A tyrosine on an exposed strand lay at the heart of the site on the target, a plasmid stabilization protein from Bacillota, offering its backbone for pairing and its ring for packing. The binder was a 64-residue miniprotein. All complexes described here were modeled, and every binding outcome is a prediction drawn from them.

Target sequence: MVMQNVNLAYKLIYRKEAVKFLAKQEKEVQERIAIALKGLLYIPPQGDIKKMRGHQGLYRLRVGTYRILFRIDHHEQMIYIEAIGNRGDVY

Starting binder sequence: MSEEEVMKLGKSIGVMILPAIDKDGNPVYIALPYPPSDEYLEYIKKRFPKDYDGILKLIKKRLQ

Computed backbone of the complex, before any changes:
Amino acid sequence: MVMQNVNLAYKLIYRKEAVKFLAKQEKEVQERIAIALKGLLYIPPQGDIKKMRGHQGLYRLRVGTYRILFRIDHHEQMIYIEAIGNRGDVY
Amino acid sequence: MSEEEVMKLGKSIGVMILPAIDKDGNPVYIALPYPPSDEYLEYIKKRFPKDYDGILKLIKKRLQ
Repeated sequence: MVMQNVNLAYKLIYRKEAVKFLAKQEKEVQERIAIALKGLLYIPPQGDIKKMRGHQGLYRLRVGTYRILFRIDHHEQMIYIEAIGNRGDVY
Repeated sequence: MSEEEVMKLGKSIGVMILPAIDKDGNPVYIALPYPPSDEYLEYIKKRFPKDYDGILKLIKKRLQ
């Protein structure tokens, strides 16, 4: 069965520090966060998502003890992963 | 991060992680499905035209 990447609505773009944080985590954590981030690409987006008040276009995705800040650029159809961290390290 | 560290992370999470420059000139990383479709590559060519040749070379290197 080949379910391919024919649905290219939005792409994930990582800020440098988000990649650095993720690379430091154990493989199981990397995989769990990666699965959650892929959920953002569904229609509708999947996950525990909250809009950040006072920050236009900024959202937070919760994954266990981890928090992921992301922005959506609807014109370019990109999701920017701004920061990844543990609770208390990321708003 | 070194190119080797980025490649190791990409393998761990099942994507290709490739460097690029955003519209403001800041370095970012793009996550691509492995392997990317022709449609995905056309999007990258249109959106990141200055990075496209470099991205294509990295994709070919990683598919070896």

In the starting complex, Tyr29 and Ala31 on the binder's second strand formed backbone hydrogen bonds with target Tyr14 and Leu12. The binder's first helix lay against a helical surface bearing target Leu22, Ala23, Gln30 and Ala34, while its second helix reached target Lys11, Glu76 and Met78. Each round made one edit to the template, meaning the best design up to that point.

The first round put valine in place of Leu9, in the binder's first helix, and the predicted strength of binding shrank. Leucine had rested against target Leu22, Ala23 and Gln30, whereas the variant could not be placed reliably. Valine may have been too short to span the gap, and the template was retained.

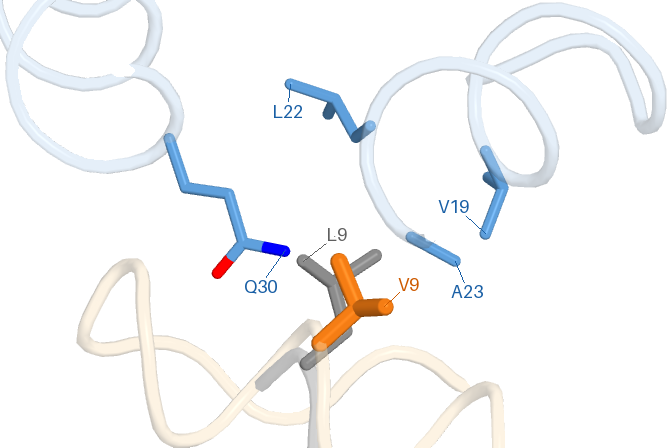
Valine (orange) in place of binder Leu9 (gray), with target Val19, Leu22, Ala23 and Gln30 in blue. Only one of the repeated predictions is pictured each time, with dashes for its possible hydrogen bonds; the text follows the consensus of the predictions, so the two can differ.

On the next prediction, methionine in place of Ile13, in the same binder helix, made binding stronger. Isoleucine had touched target Gln30 and Ala34; methionine kept Ala34 and reached Leu22, suggesting that a flexible, unbranched chain fitted this hydrophobic surface better. Binder Ser12 also gained packing against target Gln30, as did binder Phe48 against target Ile13. This variant became the template.

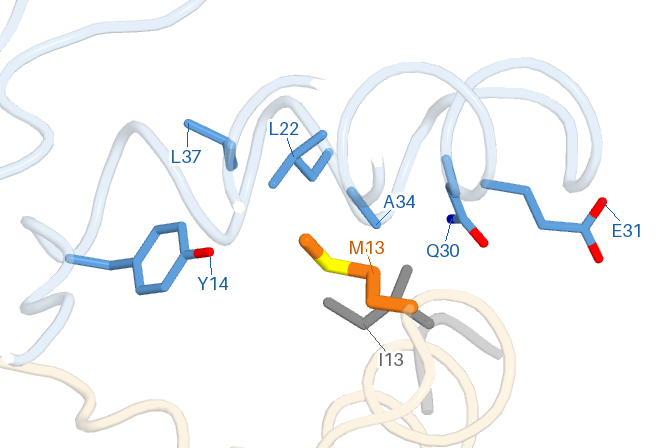
Methionine in place of binder Ile13, near target Leu22, Gln30, Ala34 and Leu37.

With isoleucine in place of Tyr29, the binder was expected to hold the target far less avidly. Besides pairing with target Tyr14, this strand residue had laid its ring against target Lys16 and Val19. The variant had no dependable binding position, perhaps because a branched aliphatic group could not replace the flat ring.

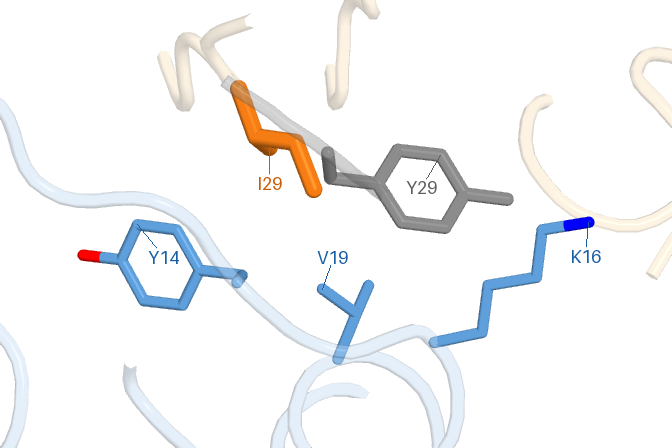
Isoleucine in place of binder Tyr29, beside target Tyr14, Lys16 and Val19.

The fourth round concerned tryptophan in place of Gly14, in a binder loop: modeled binding worsened greatly. Glycine had only grazed target Lys38, and the variant's placement was uncertain. The loop may have lacked room for an indole or needed a backbone shape that glycine adopts most easily.

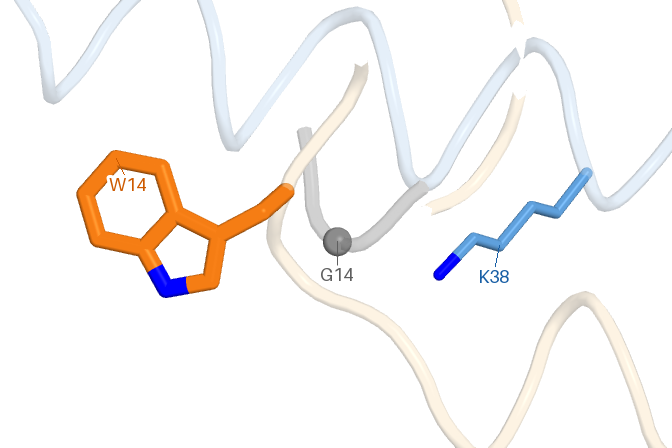
Tryptophan in place of binder Gly14, with the variant overlaid on the earlier design's pose near target Lys38.

For the variant with leucine in place of binder Tyr29, computed binding strength fell sharply. No reliable arrangement succeeded the pairing with target Tyr14 and the packing on Lys16 and Val19. As with isoleucine, hydrophobicity alone appeared insufficient, and tyrosine stayed.

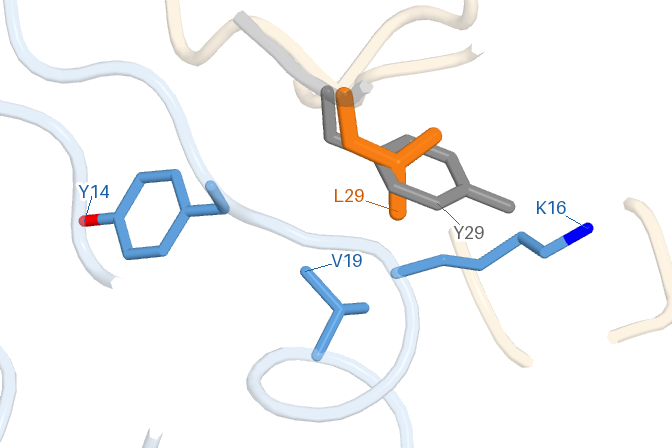
Leucine in place of binder Tyr29, beside target Tyr14, Lys16 and Val19.

Glutamate in place of Tyr43, in the binder's second helix, was predicted to make binding little different. Tyrosine had contacted target Lys11 and Met78. Glutamate kept only Lys11, forming no salt bridge despite its charge, while binder Arg47 gained a hydrogen bond to the backbone of target Glu76. Loss and gain may have balanced, and the edit was not carried forward.

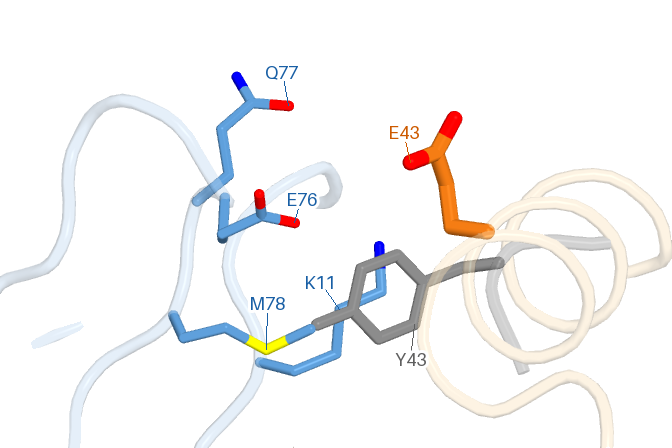
Glutamate in place of binder Tyr43, near target Lys11, Glu76, Gln77 and Met78.

With tyrosine in place of Ser12, in its first helix, the modeled binder held the target much less avidly. Serine had sat against target Gln30 and hydrogen-bonded to it. The variant could not be positioned with confidence, possibly because the large ring crowded this close approach between helices.

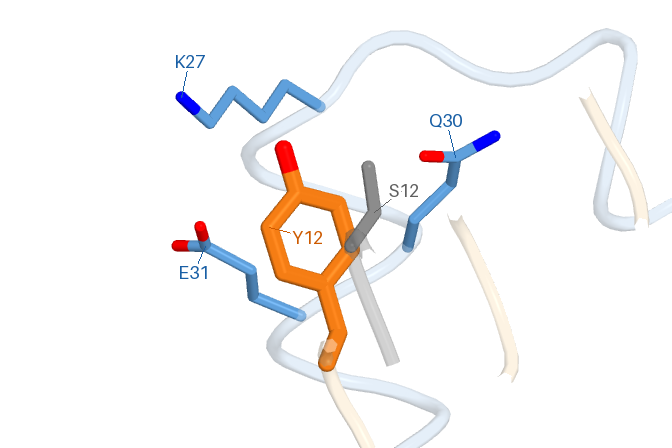
Tyrosine in place of binder Ser12, near target Lys27, Gln30 and Glu31.

The eighth edit was glutamate in place of Val28, on the binder's second strand, and predicted binding worsened. Glutamate preserved the contact with target Ile13 and added a salt bridge to target Arg15. Elsewhere, binder Met13 met target Tyr14, but binder Arg47 lost its salt bridge to target Glu76. The new ion pair may not have repaid the cost of setting a polar group against a hydrophobic one.

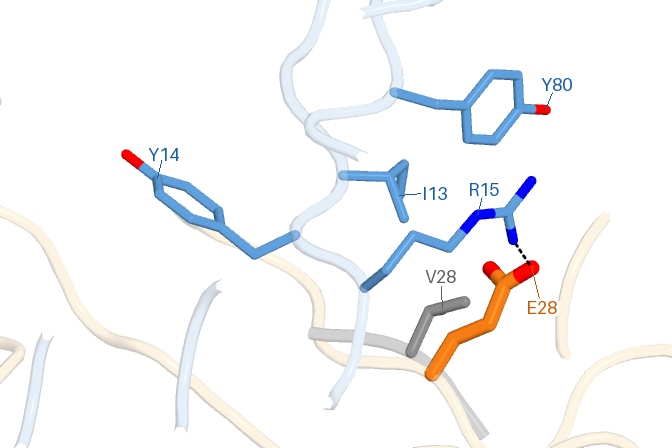
Glutamate in place of binder Val28, near target Ile13, Tyr14, Arg15 and Tyr80.

For isoleucine in place of binder Ala31, the expected strength of binding dropped steeply. Alanine had paired with the backbone of target Leu12 and tucked its methyl group against target Tyr14. The variant gave no trustworthy complex, suggesting that extra bulk kept the strands apart.

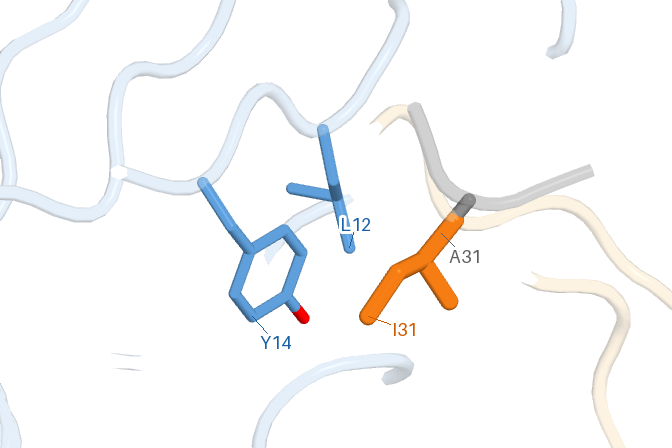
Isoleucine in place of binder Ala31, beside target Leu12 and Tyr14.

On the tenth prediction, threonine in place of binder Val28 made binding far weaker. Threonine, nearly valine's shape, still lay on target Ile13 and added a hydrogen bond to the backbone of target Tyr14. Together with the glutamate result, this suggested a preference for a nonpolar side chain, although the contacts did not explain the size of the loss.

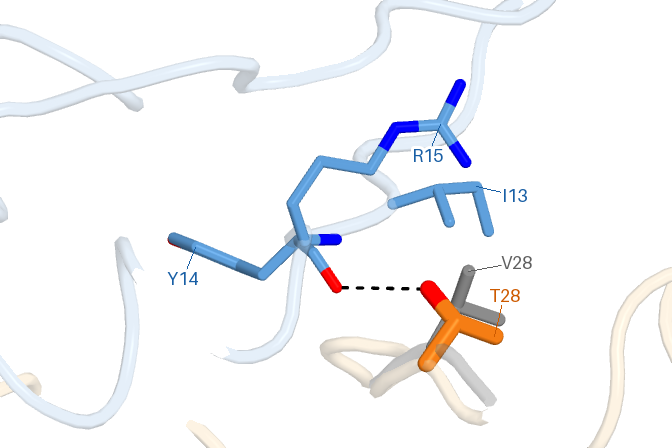
Threonine in place of binder Val28, near target Ile13, Tyr14 and Arg15.

With isoleucine in place of Leu9, the binder was expected to bind much as before. Of leucine's target partners, Leu22, Ala23 and Gln30, only Ala23 remained. Since the smaller valine had fared worse, hydrophobic volume may have mattered more than the exact contacts. The template kept leucine.

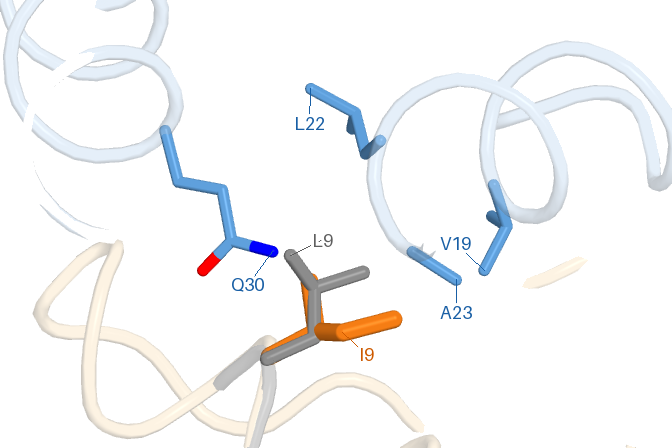
Isoleucine in place of binder Leu9, near target Val19, Leu22, Ala23 and Gln30.

The twelfth round concerned tryptophan in place of binder Tyr29: computed binding deteriorated severely. Where tyrosine had engaged target Tyr14, Lys16 and Val19, no convincing interface emerged. Aromatic character was apparently not enough either, and the fused rings may have been too large.

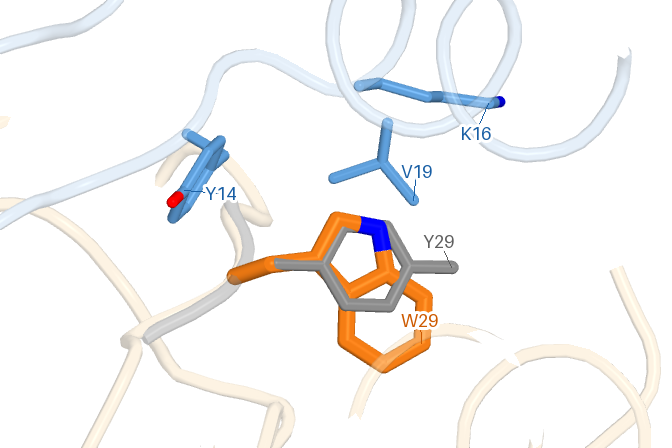
Tryptophan in place of binder Tyr29, beside target Tyr14, Lys16 and Val19.

For leucine in place of Val15, in the loop after the binder's first helix, predicted binding strength shrank greatly. Leucine settled against target Lys38, which valine had scarcely reached, while binder Phe48 lost contact with target Ile13. The longer side chain may have shifted the binder at the expense of packing elsewhere, and valine was retained.

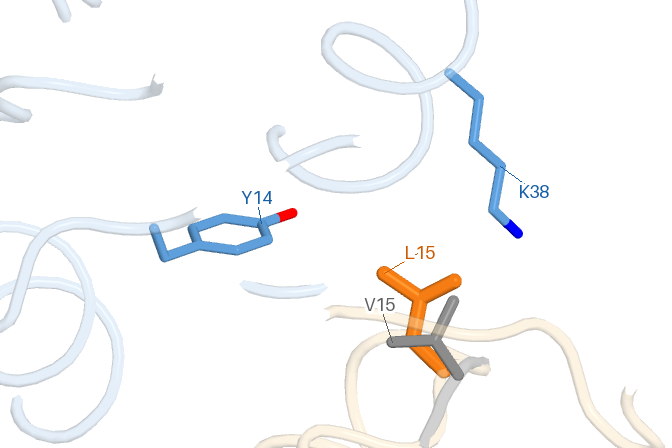
Leucine in place of binder Val15, near target Tyr14 and Lys38.

Phenylalanine in place of binder Tyr43 made modeled binding stronger. The ring still rested on target Lys11 and Met78, and nearby binder Glu39 gained a salt bridge to Lys11. Removing the hydroxyl plausibly suited a surface formed by methionine and the hydrocarbon stem of lysine. The edit joined Met13 in the template.

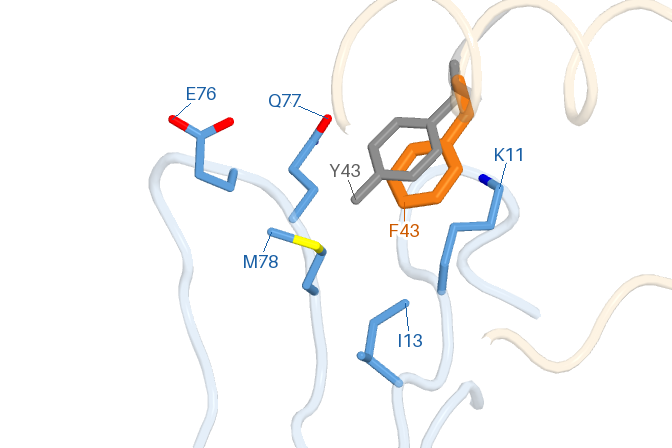
Phenylalanine in place of binder Tyr43, near target Lys11, Ile13, Gln77 and Met78.

With tryptophan in place of Tyr40, in its second helix, the binder was predicted to bind about as avidly as before. Either ring leaned on target Lys11, so the added aromatic surface seemed to offer nothing new, and the template was unchanged.

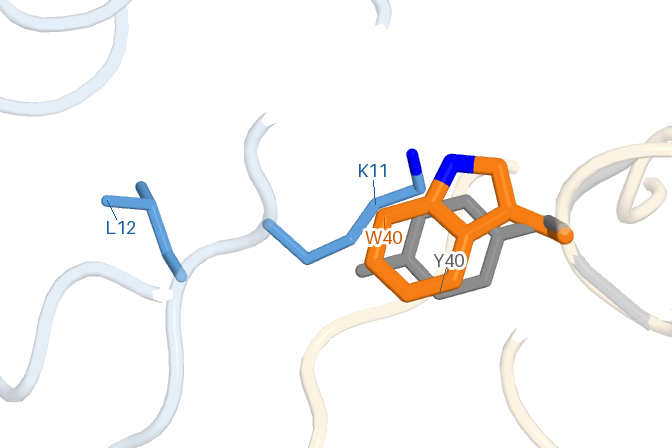
Tryptophan in place of binder Tyr40, beside target Lys11 and Leu12.

The sixteenth edit was aspartate in place of binder Tyr40, and predicted binding improved greatly. Aspartate maintained the packing on target Lys11 and took over the salt bridge from binder Glu39. Binder Leu32 now also touched Lys11, while target Gln77 gained packing from binder Phe43 and a hydrogen bond from binder Arg47. A short acidic side chain probably matched the lysine's charge while letting its neighbors settle closer. This variant became the template.

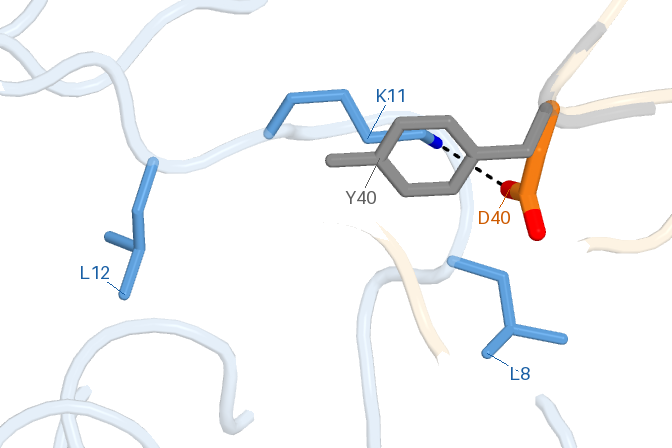
Aspartate in place of binder Tyr40, near target Leu8, Lys11 and Leu12.

For asparagine in place of binder Ser12, the computed strength of binding persisted. Asparagine preserved serine's hydrogen bond and packing with target Gln30 and reached target Lys27, while binder Met13 also met Gln30. A compact polar residue thus seemed acceptable, but the extra contacts brought no clear benefit, and serine stayed.

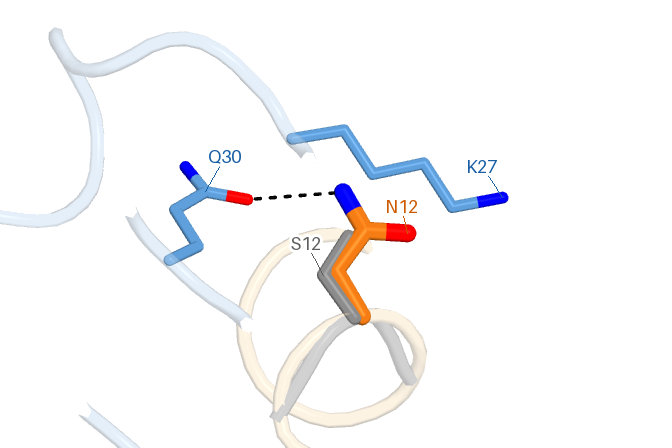
Asparagine in place of binder Ser12, beside target Lys27 and Gln30.

On the next prediction, phenylalanine in place of binder Tyr29 left binding about the same. Pairing with target Tyr14 and packing on Lys16 and Val19 survived, although binder Phe43 and Arg47 lost their contacts with target Gln77. Set beside the isoleucine, leucine and tryptophan variants, this implied that the single six-membered ring mattered and its hydroxyl was dispensable. The template kept tyrosine.

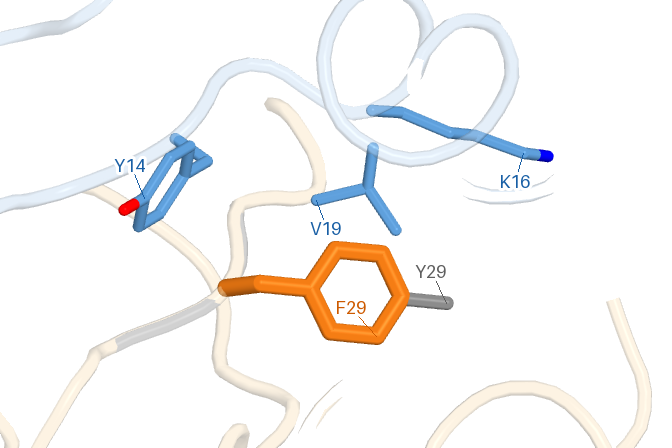
Phenylalanine in place of binder Tyr29, beside target Tyr14, Lys16 and Val19.

With phenylalanine in place of Arg47, in its second helix, the binder was expected to hold the target much as before. The ring covered target Glu76 and Met78 as arginine had, but gave up the salt bridge to Glu76 and the hydrogen bonds to that residue's backbone and to Gln77. Binder Phe43 also parted from Gln77. Packing may have supplied most of this position's contribution, and the edit was not adopted.

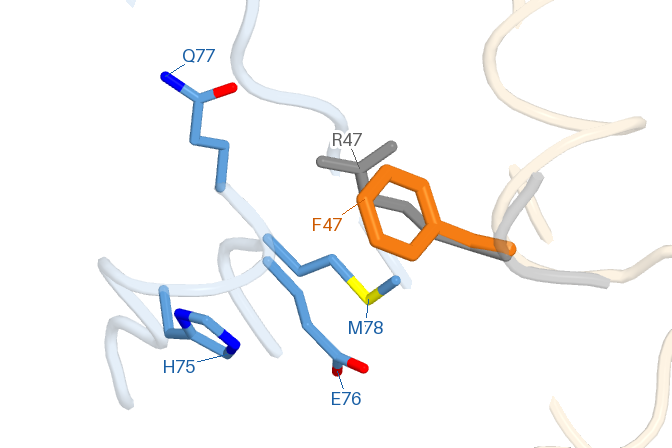
Phenylalanine in place of binder Arg47, near target His75, Glu76, Gln77 and Met78.

The best design overall carried methionine in place of Ile13, aspartate in place of Tyr40 and phenylalanine in place of Tyr43. Its predicted binding was far better than that of the starting design, and its interface was modeled with confidence.

Final binder sequence: MSEEEVMKLGKSMGVMILPAIDKDGNPVYIALPYPPSDEDLEFIKKRFPKDYDGILKLIKKRLQ

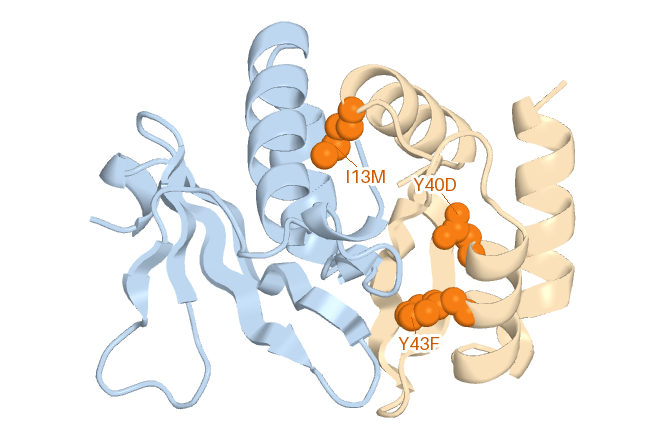
The whole final complex, with the target in pale blue, the binder in pale orange and the side chains that differ from the start as orange spheres.

Taken together, the predictions favored a binder strand paired with target Leu12 and Tyr14, carrying nonpolar valine at position 28, tyrosine or phenylalanine at 29 and a small alanine at 31. In the binder's first helix, they favored leucine or isoleucine at 9, a compact polar residue at 12 facing target Gln30, and methionine at 13 reaching target Leu22 and Ala34. In the second helix, they favored aspartate at 40 against target Lys11 and phenylalanine at 43 over target Lys11 and Met78, with either arginine or phenylalanine at 47. They disfavored large rings at binder positions 12 and 14, added bulk at 15 and 31, a shorter chain at 9, aliphatic or oversized groups at 29, and polar residues at 28, even those that formed a new hydrogen bond or salt bridge.